Reshaping a nanobody against an archaeal RNA-processing protein

A tryptophan on a helix was the landmark of this binding site, on an RNA-processing protein from an Altiarchaeales archaeon. A leucine and an isoleucine extended the greasy patch around it, and the site continued across a polar loop onto a strand. A script made swaps in a nanobody directed at this surface, and each new design was compared with the best so far, the working design. All structures and binding effects described here were computed, and none was measured.

Target sequence: MQYISIPEERLGVLLKSKREIENKTGTKITVQDTQVSIDGDALNEWIARDIVEAIGSGFEPNIALTLLNENQIFELISIKDFSTSKKDFERRKSRIIGTKGKVIRNLERLTQTKIRVHDKTVGIIGSHEDVHLAKEAILSILSGSKHSTAYRMIEKELKRRELFEF

Starting nanobody: QVQLQESGGGLVQPGGSLRLSCAASGSTSSIFFKGWYRQAPGKQRELVAAIDIVGNTLYADSVKGRFTISRDNAKNTVYLQMNSLKPEDTAVYYCTATTKFPAYSYWGQGTQVTVSS

Here is the predicted structure of the unmutated complex.
Amino acid sequence: MQYISIPEERLGVLLKSKREIENKTGTKITVQDTQVSIDGDALNEWIARDIVEAIGSGFEPNIALTLLNENQIFELISIKDFSTSKKDFERRKSRIIGTKGKVIRNLERLTQTKIRVHDKTVGIIGSHEDVHLAKEAILSILSGSKHSTAYRMIEKELKRRELFEF
Amino acid sequence: QVQLQESGGGLVQPGGSLRLSCAASGSTSSIFFKGWYRQAPGKQRELVAAIDIVGNTLYADSVKGRFTISRDNAKNTVYLQMNSLKPEDTAVYYCTATTKFPAYSYWGQGTQVTVSS
Repeated sequence: MQYISIPEERLGVLLKSKREIENKTGTKITVQDTQVSIDGDALNEWIARDIVEAIGSGFEPNIALTLLNENQIFELISIKDFSTSKKDFERRKSRIIGTKGKVIRNLERLTQTKIRVHDKTVGIIGSHEDVHLAKEAILSILSGSKHSTAYRMIEKELKRRELFEF
Repeated sequence: QVQLQESGGGLVQPGGSLRLSCAASGSTSSIFFKGWYRQAPGKQRELVAAIDIVGNTLYADSVKGRFTISRDNAKNTVYLQMNSLKPEDTAVYYCTATTKFPAYSYWGQGTQVTVSS
């Protein structure tokens, strides 16, 4: 059995999709306050936990359920791990989001990933290579690099991939 | 499709160590998890440890801090380092490779681990 907590404001979203997650993963999901219990075969519990955690980190259920696909992975980055104070945390969180969400949209477009910022975390869903690239860019921005530096790093890697695909 | 070959099992005294190896061959491109299960006489088969394609791991509570799963992707090989072995760890250990959806597990033939004084 696996246990995971998700933000209270995300419980309604989880409950709406609970039955579909259970059916597709062969697990039983029980919600008690903010604690979610997942019971089934151990690896099925692991897949279901990723989906539940993605919903808790701000993803719509239809996007979180793409984690059922063999080439889709979920990564979670703690913004708090880069922060020395509440003010510093809010500053770093703001840098990832950008004005009206522009930074997130640019990262999603460049890396072909889905990215959500919720509470203290940045979640990334996509293919293994794409998520790795988005994660490196996000870690760079959280560490203090300019947005343009992170975008150029992505574009350089995408160009390298084109050269190796023939 | 996927063939799995375990090695490294045997007889060991309590407190001793063993390292299990599992070589994978065949069509492995759809494998998302690699891991180890064990089955003791008269007990149900249980997950011991697993590792996903990004390197995240899962351990049974009974082996946490004593066992370590690792991999060498170049050799298509997964390892289980078992330290501080106890008589309760006595079982047949199976290597597994598992797809994500639909979930399907390939199994090795098993290797015996016996912990006895």

Residues are numbered sequentially along each chain, without an antibody numbering scheme. At the start, the binder's CDR2 residues D52, N56 and L58 gathered around the target's tryptophan, W46, while F33 of CDR1 lay against target L43, W46 and I47. The binder's F32, I53 and V54 covered target I73 on the strand. In CDR3, K100 hydrogen-bonded to the target backbone at L67 and Q72, and F101 rested on target L68.

1. The first design swapped A to Y at position 50, in CDR2, and ranked far lower than the start. The alanine had only grazed target L43 and W46, and with tyrosine the model found no convincing way to dock the nanobody. The space beside the helix was probably too small for an aromatic ring.

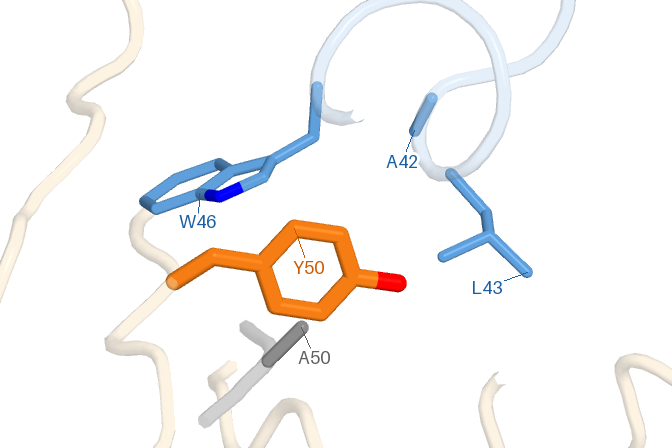
The A to Y swap at binder position 50, with the old side chain in gray, the new one in orange, and target A42, L43 and W46 in blue. In every panel, a dashed line is a polar contact in that particular model; the discussion ignores those that don't recur across predictions.

2. Swapping D to R at position 52, also in CDR2, was predicted to weaken binding greatly. The aspartate had sat against target W46, whereas the arginine design had no reliable bound structure. The swap both lengthened the side chain and reversed its charge, so the two effects could not be separated.

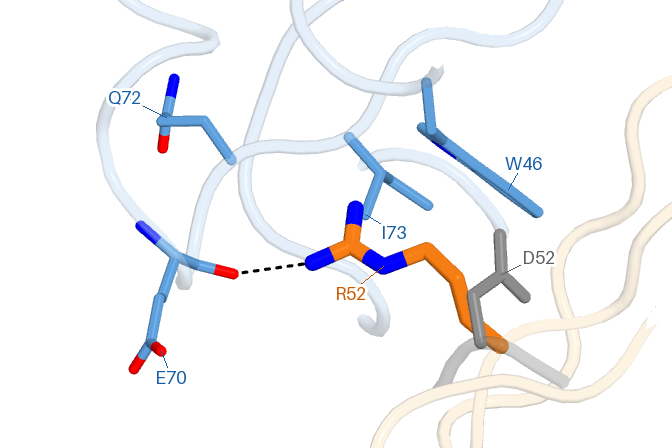
The D to R swap at binder position 52, shown with target W46, E70, Q72 and I73.

3. With D to Y at position 52, predicted affinity was much lower. Tyrosine can stack against tryptophan, but replacing the aspartate beside target W46 left the model unsure where the nanobody belonged. Since tyrosine is neutral, bulk looked like a plausible problem shared with arginine.

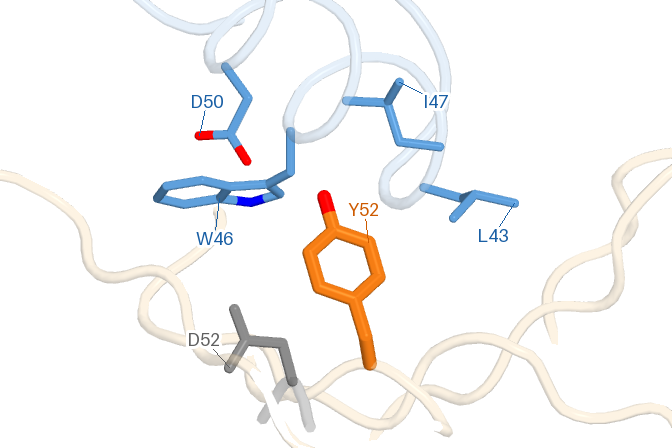
The D to Y swap at binder position 52, shown with target L43, W46, I47 and D50.

4. This design combined D to V at position 52 with N to S at position 56, and it ranked far lower. Both original CDR2 residues had touched target W46, and no trustworthy complex emerged without them. Neither replacement was large, so lost fit or polarity may have mattered, but neither swap could be blamed individually.

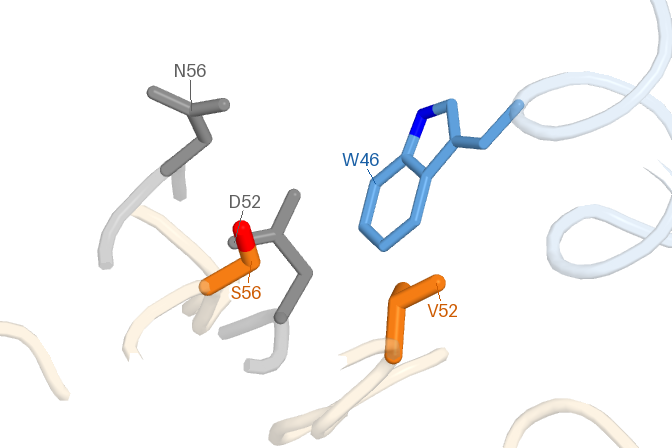
The D to V swap at binder position 52 and N to S at position 56, shown with target W46.

5. Changing L to V at position 58, in CDR2, made the nanobody much less likely to bind, by the model. The leucine had leaned on target W46, and the valine design could not be placed with any certainty. Valine is also hydrophobic, but it is shorter and branches closer to the backbone, so it may have failed to reach the ring.

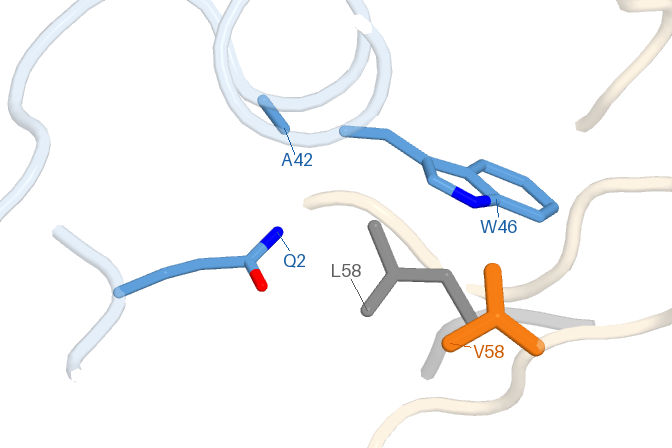
The L to V swap at binder position 58, shown with target Q2, A42 and W46.

6. In CDR3, F to V at position 101 lowered predicted affinity. The phenylalanine had rested on target L68, while the valine met the neighboring loop residue N69. Trading a hydrophobic partner for a polar one probably offered little to a side chain that cannot form hydrogen bonds.

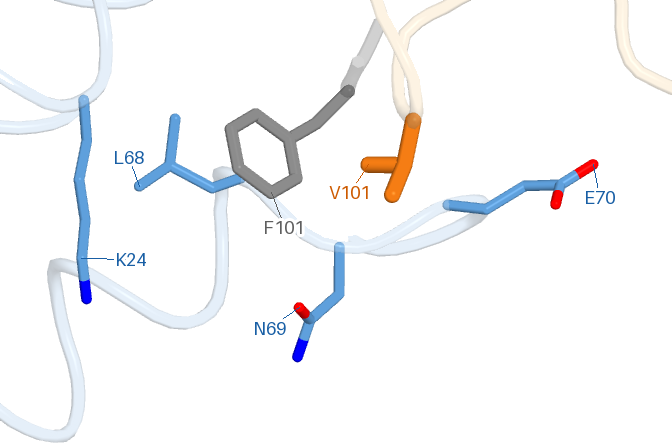
The F to V swap at binder position 101, shown with target K24, L68, N69 and E70.

7. The design with N to W at position 56 ranked far below the working design. The asparagine had lain against target W46, and the tryptophan version gave no dependable docking. Crowding was a reasonable guess, since a large double ring had replaced a compact amide.

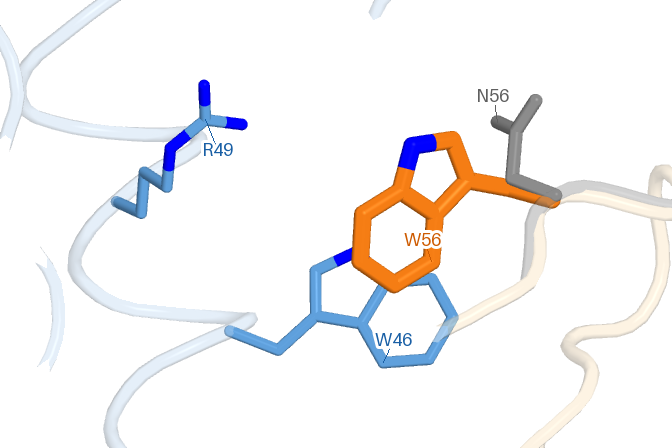
The N to W swap at binder position 56, laid onto the earlier design's pose, with target W46 and R49.

8. Swapping F to L at position 33, in CDR1, was predicted to weaken binding sharply. The phenylalanine had spanned target L43, W46 and I47, but with leucine the model settled on no clear arrangement. This patch seemed to need the breadth of a flat ring as well as hydrophobicity.

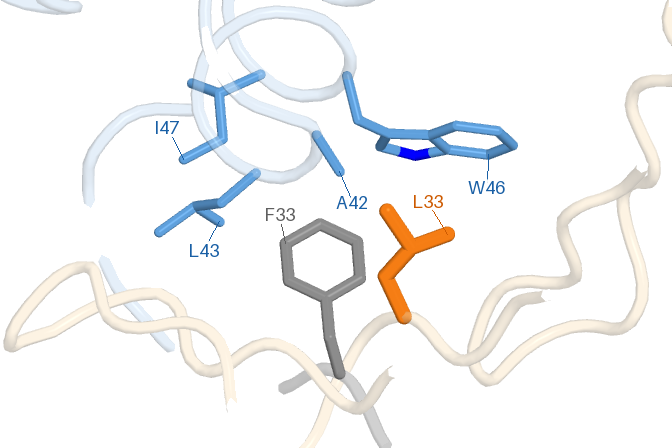
The F to L swap at binder position 33, shown with target A42, L43, W46 and I47.

9. A design with F to L at position 101 ranked lower. Leucine touched target L68 just as phenylalanine had, so the contacts alone did not explain the drop.

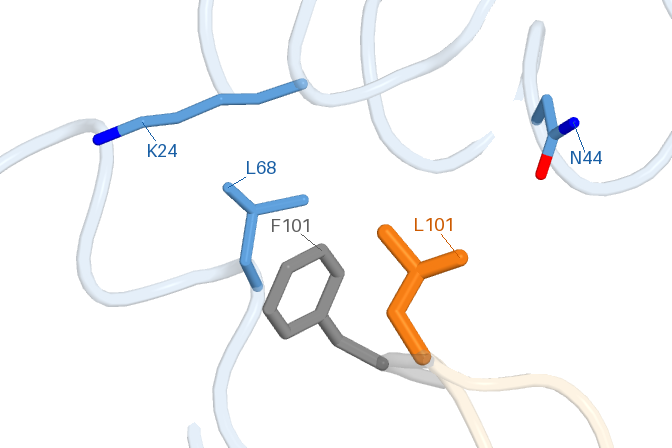
The F to L swap at binder position 101, shown with target K24, N44 and L68.

10. Changing F to N at position 101 left predicted affinity about the same. Asparagine kept the contact with target L68 and added a hydrogen bond to its backbone. That bond, which valine and leucine side chains cannot make, may have compensated for the lost ring. The starting nanobody remained the working design.

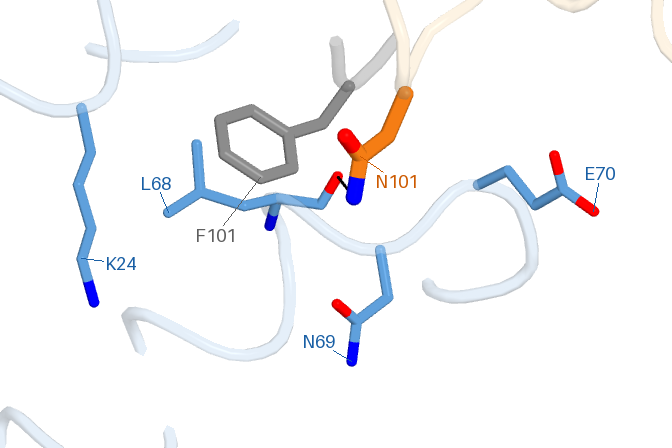
The F to N swap at binder position 101, shown with target K24, L68, N69 and E70.

11. Swapping V to G at position 54, in CDR2, was predicted to strengthen binding. Valine had pressed against target I73 and H128, which glycine only skimmed. Elsewhere, binder N56 gained a hydrogen bond to target E75, and binder F101 eased away from target L68. Glycine allows backbone shapes that valine resists, so the loop may have settled more comfortably and shifted the nanobody a little. This became the working design.

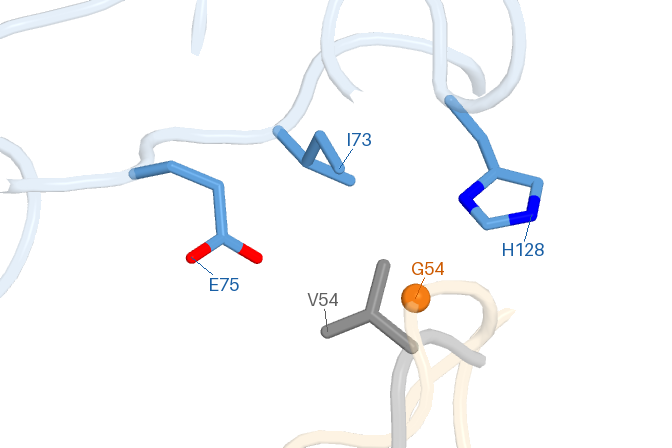
The V to G swap at binder position 54, shown with target I73, E75 and H128.

12. With F to Y at position 33, the nanobody ranked about level with the working design. Tyrosine covered target L43, W46 and I47 as phenylalanine had. Together with the leucine result, this suggested that the ring mattered and the hydroxyl added little. The swap was not kept.

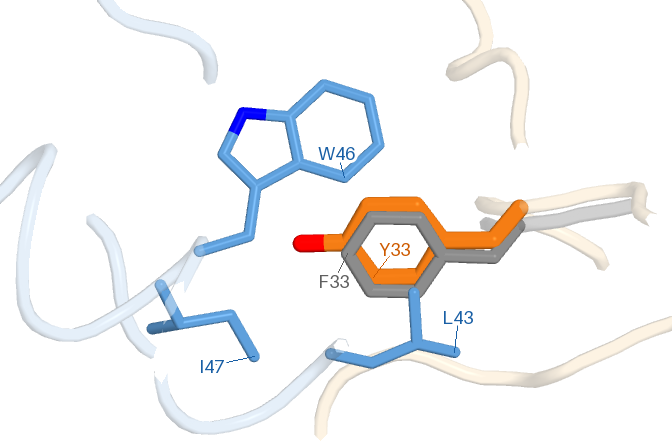
The F to Y swap at binder position 33, shown with target L43, W46 and I47.

13. The swap of D to T at position 52 made binding far less likely, by the model. Where aspartate had met target W46, threonine left no credible complex to inspect. Being small and polar was apparently not enough here. Threonine branches at its first side-chain carbon, as valine does, and that shape may have fitted poorly.

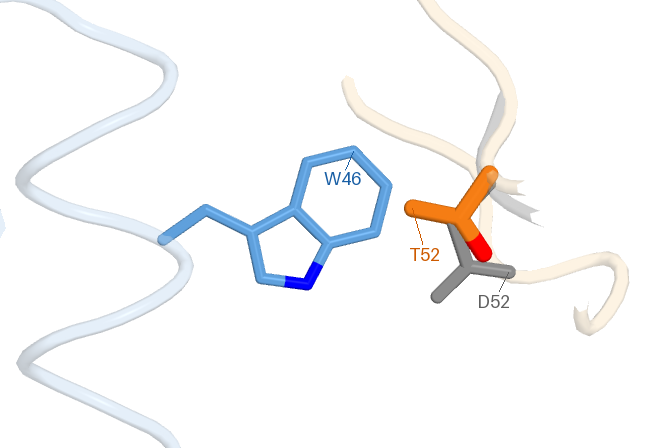
The D to T swap at binder position 52, laid onto the earlier design's pose, with target W46.

14. Pairing S to G at position 30, in CDR1, with F to L at position 101 raised predicted affinity. Position 30 only brushed target E70 both before and after. At position 101, phenylalanine had been in faint contact with target L68 and E70, whereas leucine settled onto the hydrophobic target residue I47. The same leucine had ranked lower in design 9, so its effect may have depended on the glycines, or G30 may have supplied the gain. Neither swap was tried alone on this background, and both were carried forward.

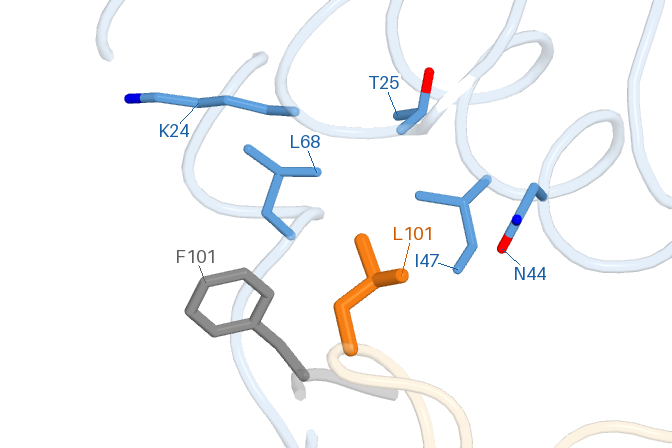
The F to L swap at binder position 101, shown with target K24, T25, N44, I47 and L68.

15. A design with D to N at position 52 ranked higher and became the working design. Asparagine lay against target W46 as aspartate had, so no new partner at this position accounted for the gain. It has nearly the same size and shape, unlike arginine, tyrosine, valine or threonine. It may have preserved the fit while avoiding the cost of partly burying a charge against the ring.

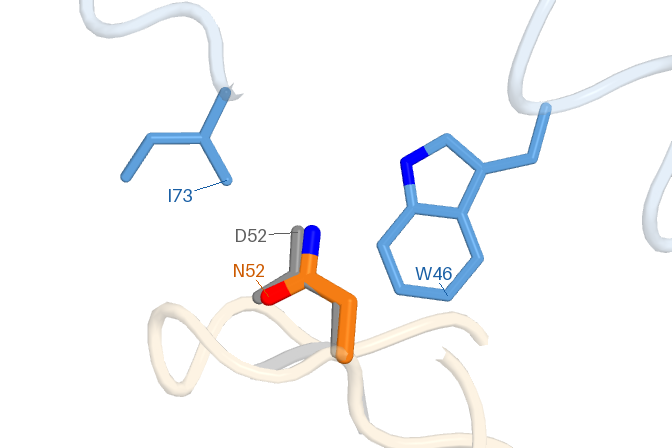
The D to N swap at binder position 52, shown with target W46 and I73.

Design 15 was the best overall and ranked far above the start. It carried S to G at position 30, D to N at position 52, V to G at position 54 and F to L at position 101.

Final nanobody: QVQLQESGGGLVQPGGSLRLSCAASGSTSGIFFKGWYRQAPGKQRELVAAINIGGNTLYADSVKGRFTISRDNAKNTVYLQMNSLKPEDTAVYYCTATTKLPAYSYWGQGTQVTVSS

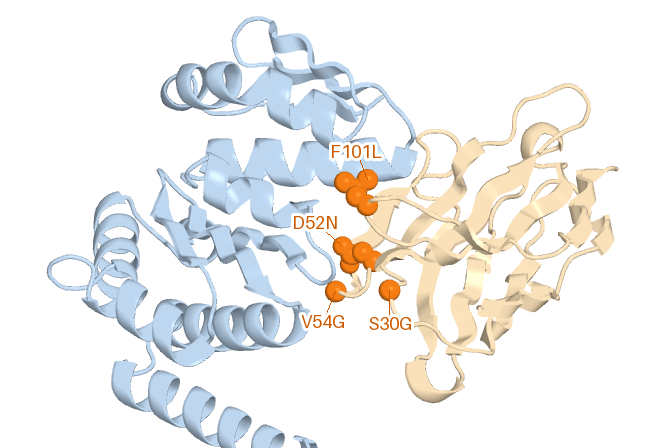
The whole final complex, with the target in pale blue, the binder in pale orange and the side chains that differ from the start as orange spheres.

The final interface was predicted with confidence. The binder's F33, A50, N52 and L58 surrounded target W46. On the same helix, binder L47 met target A42, binder T98 met target L43, and binder K100 and L101 met target I47. The binder's F32 and I53 covered target N71 and I73, with I53 also reaching target H128. Binder K100 hydrogen-bonded to the target backbone at L67, N69 and Q72, and the backbone of binder G30 bonded to target E70.

For this target, the predictions favored a close fit around W46: an aromatic ring at binder position 33, a small residue at 50, asparagine ahead of aspartate at 52, and leucine's reach at 58. They also favored glycine at 54, and glycine at 30 together with leucine at 101. Hydrophobic residues at 32 and 53 and lysine at 100 held the target's strand and loop, although no alternatives were tried there. The swaps to avoid, by the model, were those that added bulk at 50, 52 or 56, branched close to the backbone at 52, shortened the leucine at 58 or removed the ring at 33.